The target is acylphosphatase from Chlorobaculum tepidum: MTEKRVHIIVSGLVQGVGFRMFVLREASARSLSGWTRNLPDGTVEVEAQGDSGRVDELIRQIRIGPSRSSVTSIKVKEIEVDTSCREFRILT

The starting minibinder is: SMIRKFAEVWYEIARKLAESPKATPEMREKARVYRDLIKIFLDHAEKMSEAELDEHLFQIDDAIDLYEEYKRANQ

Co-folded model of the target and the binder:
């Protein structure tokens, strides 16, 4: 099993459209840990960790976004795995 | 389920916000609406279509926005 962790910035019409709940649902369905939050610049930030293939599946779903969103770009960067990571949360 | 547990937490946050003396009357009214909508989700989620589920998840996300606004106003 190969684990990886990614940092993602999602740009577009992505706040006020249910994006964080969408990410929570998609990440939880894949047993991924991490978090998501809205940033003041209008983007959505995600860190997700787990099975490399399931992380890639999450990234594909984020590019689509929920039906009310319009994702214009995403920026993905692999980052160091956090061995203490257990669940997926929305940061407020 | 994870989503159900999350919704239970946000039902309680919305309920408390609806009664907060630190919230504006407008924030309290919005919180009451979200409280009631989240309650409908919690009571009926197993019977909801995918479209209905998506709508309720959107509404919970909106409730998070309201709470963040409340926190900023009371910092």
């Amino acid at each position: 099993m190969t684990e990886k962790r990614v940092h993602i910035i999602v740009s577009g019409l992505v706040q006020g459209v249910g994006f964080r709940m969408f990410v929570l649902r998609e990440a939880s369905a894949r047993s991924l840990s991490g978090w998501t939050r809205n940033l003041p610049d209008g983007t959505v930030e995600v860190e997700a960790q787990g099975d490399s293939g399931r992380v890639d599946e999450l990234i594909r779903q984020i590019r689509i976004g929920p039906s009310r969103s319009s994702v214009t770009s995403i920026k993905v960067k692999e980052i160091e795995v956090d061995t203490s990571c257990r669940e997926f949360r929305i940061l407020t | 389920s994870m989503i159900r547990k999350f919704a239970e937490v946000w039902y309680e946050i919305a309920r408390k916000l609806a009664e907060s003396p630190k919230a504006t009357p407008e924030m309290r009214e919005k919180a009451r609406v979200y409280r009631d909508l989240i309650k409908i989700f919690l009571d009926h989620a197993e019977k909801m279509s995918e479209a209905e589920l998506d709508e309720h998840l959107f509404q919970i996300d909106d409730a998070i926005d309201l709470y963040e606004e409340y926190k900023r106003a009371n910092q």

Every structure and binding outcome described here is computed rather than measured.

Step 1 makes the binder substitutions E55->F + I64->V + E68->D. E55 and E68 form salt bridges with target R68 and R20, respectively, and I64 lies against target R20 and I90. The variant ranks worse than the start, which remains the incumbent. Both salt bridges disappear, and V64 only grazes the target. Phenylalanine has no charge to offer, and the two shorter side chains probably lack reach.

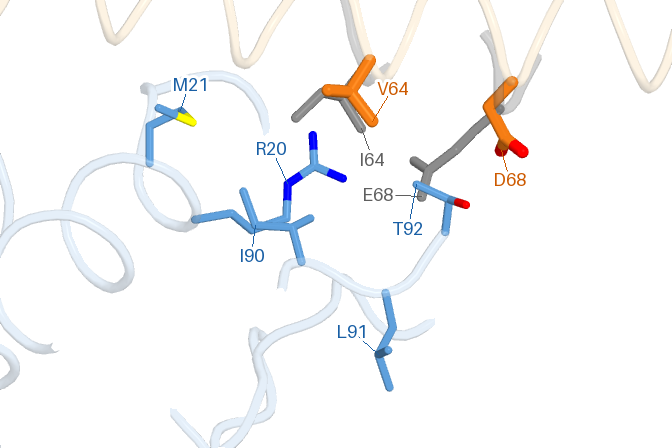
I64->V + E68->D near target R20, I90 and T92, with old side chains gray, new ones orange and target residues blue. The close-ups each come from a single predicted structure, whose polar contacts are dashed; the text follows the consensus of the predictions, so the two can differ.

Step 2 tests F58->Y, at a ring that rests against target V17 and R68. Predicted affinity is essentially unchanged, and the incumbent stays. Tyrosine keeps both contacts and adds a hydrogen bond to R68, which may merely replace one made with water.

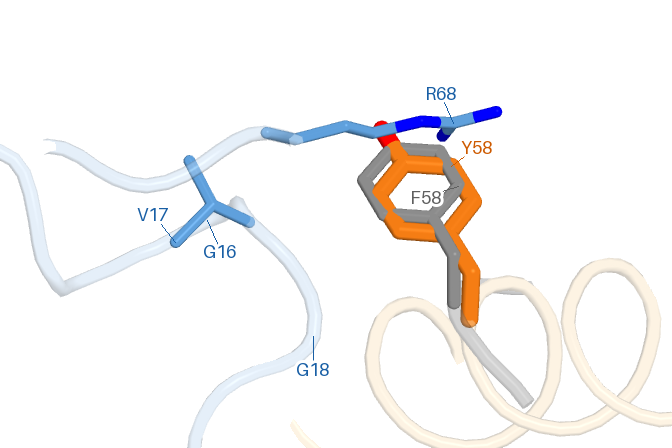
F58->Y beside target V17 and R68.

Step 3 combines E55->F + F58->Y + I64->V. On the target, E55 pairs with R68, F58 touches V17 and R68, and I64 touches R20 and I90. The set is expected to hurt and is dropped. Y58 hydrogen-bonds to the backbone of target G16, but F55 loses the salt bridge and V64 loses I90. Since F58->Y alone is neutral, the other two substitutions are the likelier cause.

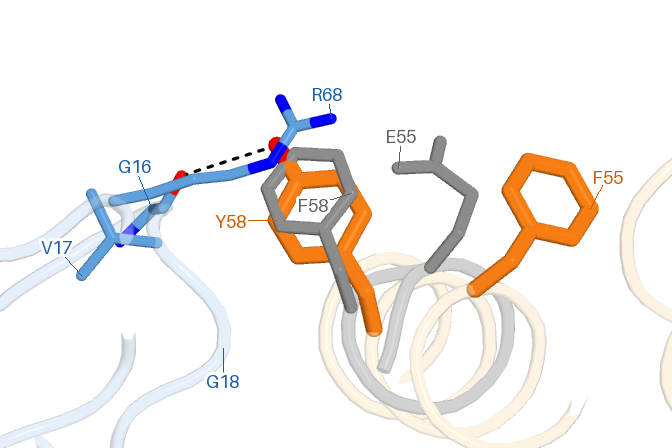
F58->Y + E55->F with target G16, V17, G18 and R68.

Step 4 introduces F6->N in the binder's first helix, where the phenylalanine contacts target M21, L24 and I90. Predicted affinity increases, and the variant becomes the incumbent. N6 retains only L24, so the contacts do not explain the gain. One possibility is that a bulky nonpolar group suits this spot beside a target strand less well than a small polar one.

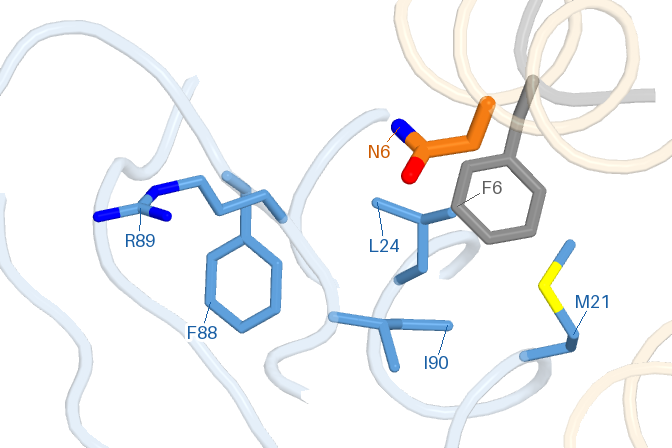
F6->N among target M21, L24, F88, R89 and I90.

Step 5 applies K5->R + L57->Y + I64->V. K5 forms a salt bridge with target E87, L57 meets target M21 and R25, and I64 meets target R20 and I90. The result ranks slightly worse and is not kept. All three replacements keep their partners, while binder E50 loses its salt bridge to target R25. That loss may contribute, but no single substitution can be blamed.

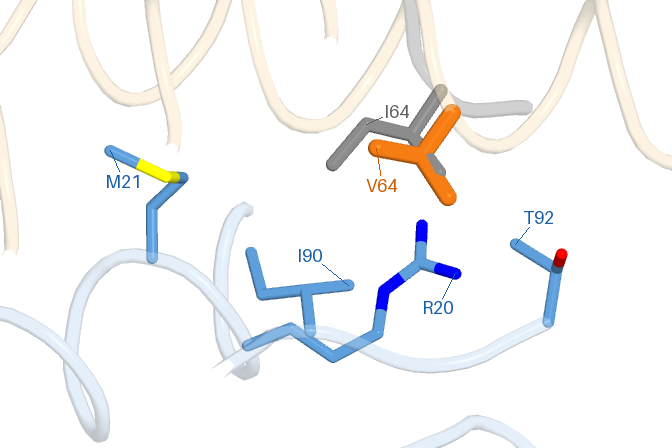
I64->V near target R20 and I90.

Step 6 tries K5->R + F58->Y + D62->A. K5 pairs with target E87, F58 touches target V17 and R68, and D62 has no consistent partner. This combination is expected to help, and all three substitutions carry forward. R5 only brushes E87, Y58 keeps the same neighbors, and A62 stays clear of the target. Nothing in these contacts accounts for the improvement.

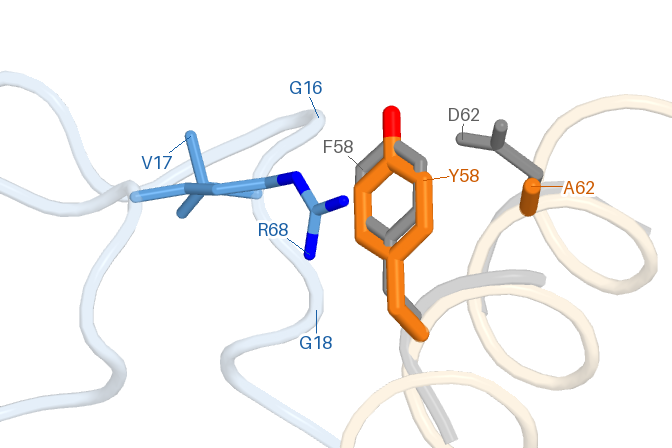
F58->Y + D62->A with target V17 and R68.

Step 7 isolates L57->Y, where the leucine sits against M21 and R25 on a target helix. Predicted affinity decreases, so the incumbent stands. Tyrosine touches the same two residues, but the salt bridge from binder E50 to target R25 is again missing. In this background, the larger ring may disturb the arginine's position.

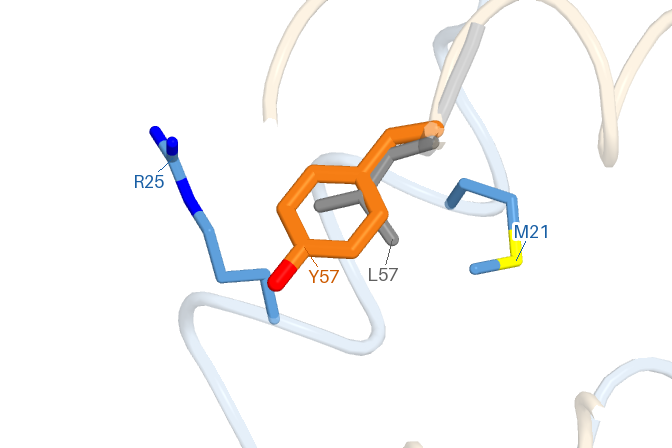
L57->Y against target M21 and R25.

Step 8 makes W10->I + L57->Y + Y70->F. W10 touches target T92, L57 touches target M21 and R25, and Y70 makes no lasting contact. The variant ranks better and takes over as incumbent. Y57 keeps both neighbors, while I10 and F70 do not engage the target. Binder I13 now reaches target T92, binder I3 regains target L24, and binder N6 hydrogen-bonds to the backbone of target I90. Because L57->Y alone ranks worse, the gain appears to need one or both accompanying substitutions. Removing the bulky tryptophan may let the first helix settle closer.

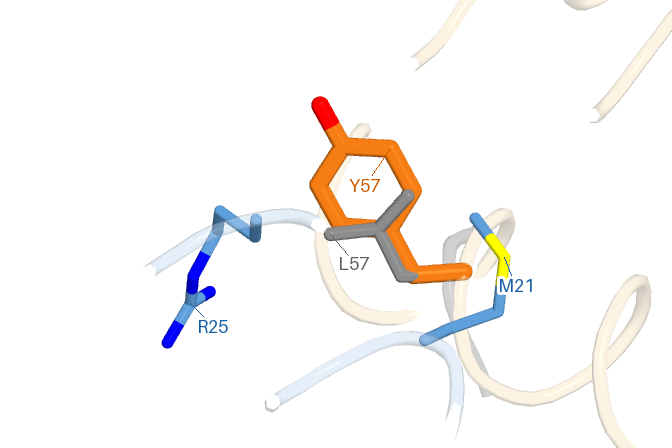
L57->Y alongside target M21 and R25.

Step 9 tests K47->S + E55->F + D65->S. K47 has no regular target partner, whereas E55 and D65 form salt bridges with target R68 and R20. The ranking is about level, and the incumbent is retained. F55 gives up its contact, S65 hydrogen-bonds to R20, and binder Y58 gains hydrogen bonds to target R68 and the G16 backbone. These may offset the lost charge pairs.

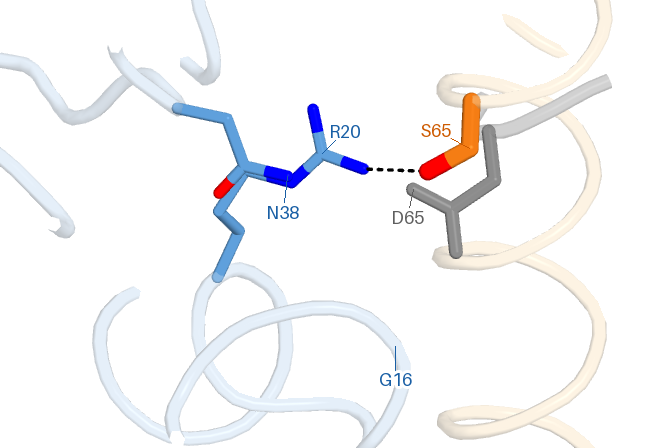
D65->S near target G16, R20 and N38.

Step 10 applies M2->I + Y57->L + Y58->F. On the target, M2 contacts S28, S31 and F88, Y57 contacts M21 and R25, and Y58 contacts V17 and R68. The set ranks worse and is discarded. I2 trades S31 for target L24, while L57 and F58 keep their neighbors. Binder E50 recovers its salt bridge, but binder I3 and I13 lose target L24 and T92, suggesting a less favorable seating of the first helix.

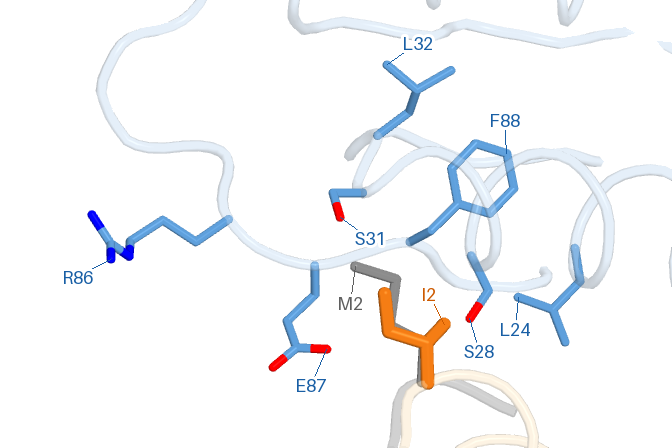
M2->I among target L24, S28, S31 and F88.

Step 11 introduces Y58->Q + I60->V + I64->D. Y58 lies against target V17 and R68, I60 against target M21, and I64 against target R20 and I90. Predicted affinity decreases sharply, leaving the incumbent in place. Q58 hydrogen-bonds to R68 but loses V17, V60 still meets M21, and D64 forms a salt bridge with R20 but loses I90. Binder E55 also loses its salt bridge. The new polar contacts seem a poor exchange for nonpolar packing.

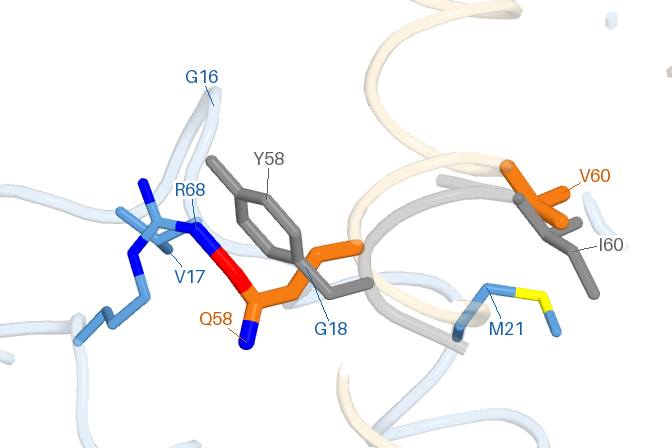
Y58->Q + I60->V with target V17, M21 and R68.

Step 12 combines I60->L + D61->W + E68->H. I60 touches target M21, and E68 pairs with target R20. D61 nestles against target G18, forms a salt bridge with R20 and hydrogen-bonds to the backbone of R20 and M21. The variant ranks far worse and is rejected. The binder cannot be placed reliably, so its new contacts are unknown. A plausible cause is that tryptophan cannot replace a small carboxylate held against backbone amides, though the other substitutions may contribute.

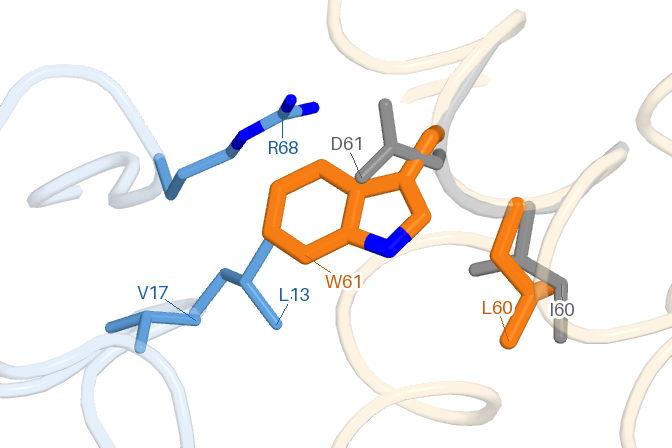
D61->W + I60->L, with the old binder overlaid on the new pose and target L13, V17 and R68 drawn.

Step 13 tries M2->N + R5->K + N6->L. M2 touches target S28, S31 and F88, and R5 pairs with target E87. N6 touches target L24 and R89 and hydrogen-bonds to the backbone of target F88 and I90. These substitutions are expected to hurt, and none is kept. N2 hydrogen-bonds to S28 and the F88 backbone, and K5 holds the salt bridge. L6 contacts target M21, L24 and I90, as phenylalanine does, but its side chain cannot bond to the strand. This fits a preference for a polar residue at binder position 6.

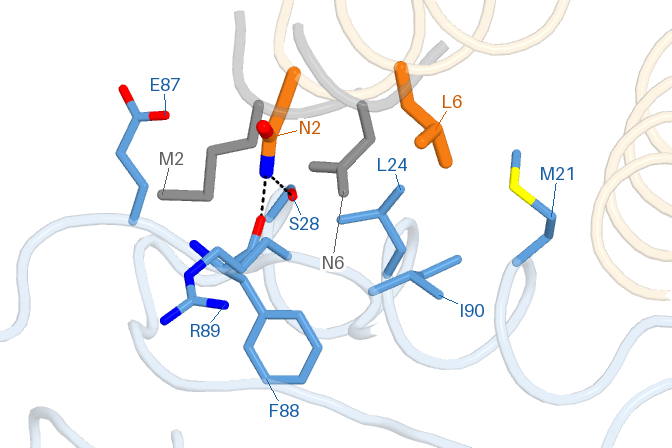
M2->N + N6->L near target L24, S28, F88 and I90.

Step 14 makes I3->T + R5->Y + D54->W. I3 contacts target L24, R25 and S28, while R5 and D54 form salt bridges with target E87 and R25. Predicted affinity decreases slightly, and the incumbent holds. T3 only skims the surface, Y5 hydrogen-bonds to target R89, and W54 lies against target F22, R25 and P66. The added aromatic contacts may partly repay the lost salt bridges.

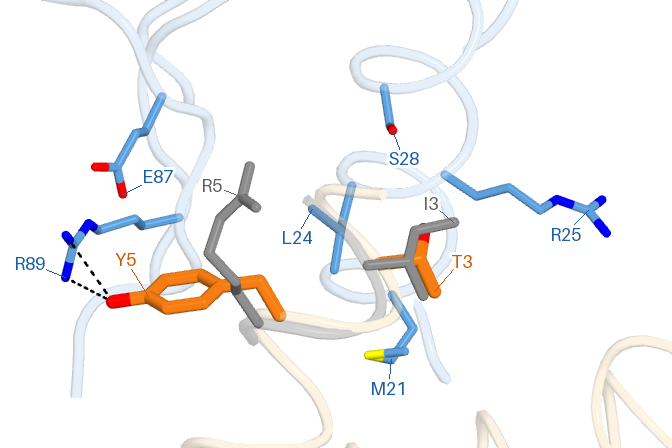
I3->T + R5->Y with target L24, R25, S28, E87 and R89.

Step 15 tests E55->D + D61->S + K71->Y. E55 pairs with target R68, D61 engages target R20 and the adjoining backbone, and K71 hydrogen-bonds to the backbone of target T92. The combination is expected to hurt greatly and is set aside. D55 and Y71 fall out of contact, and S61 makes only glancing contact with target G18 and M21. Loss of the D61 network is the likeliest cause, although it is not tested alone.

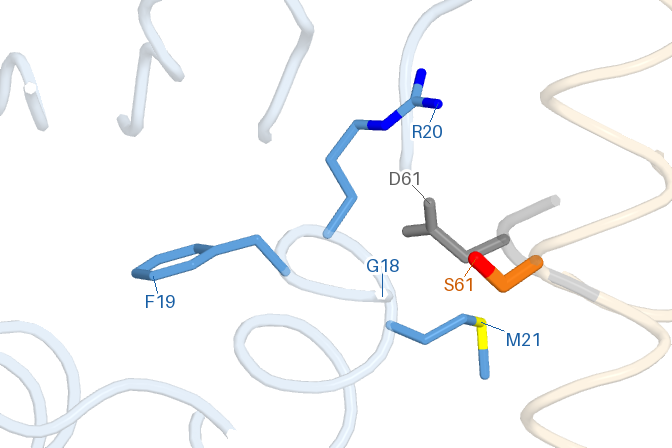
D61->S beside target G18, F19, R20 and M21.

The best design is the incumbent from step 8, which ranks far better than the start and carries K5->R + F6->N + W10->I + L57->Y + F58->Y + D62->A + Y70->F.

Its sequence is: SMIRRNAEVIYEIARKLAESPKATPEMREKARVYRDLIKIFLDHAEKMSEAELDEHYYQIDAAIDLYEEFKRANQ

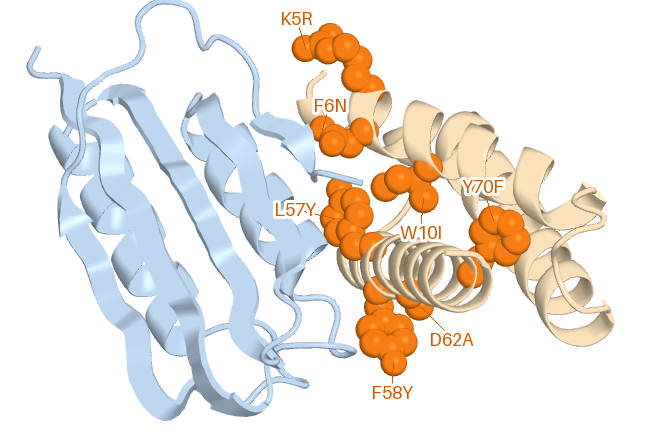
The final complex, with the target pale blue, the binder pale orange and side chains that differ from the start as orange spheres.

The predictions favor a binder whose third helix presents acidic side chains to the target's arginines. Binder D61 appears central, engaging both the charge of target R20 and the nearby backbone. Binder D65 and E68 also pair with R20, while binder D54 and E55 pair with target R25 and R68. Among these charges, the favored design supplies nonpolar surface: an aromatic ring at position 58 for target V17, and isoleucines at 60 and 64 for target M21 and I90. Whether tyrosine is tolerated at binder position 57 seems to depend on the surrounding sequence.

On the binder's first helix, the predictions favor asparagine at position 6, where it can hydrogen-bond to the target strand at F88 and I90, with nonpolar M2, I3 and I13 around it. F6->N is the only substitution that ranks better when tested alone. The comparisons, mostly of grouped substitutions, argue against replacing D61, shortening I64, putting a non-aromatic polar residue at position 58, or placing a bulky hydrophobic side chain at position 6.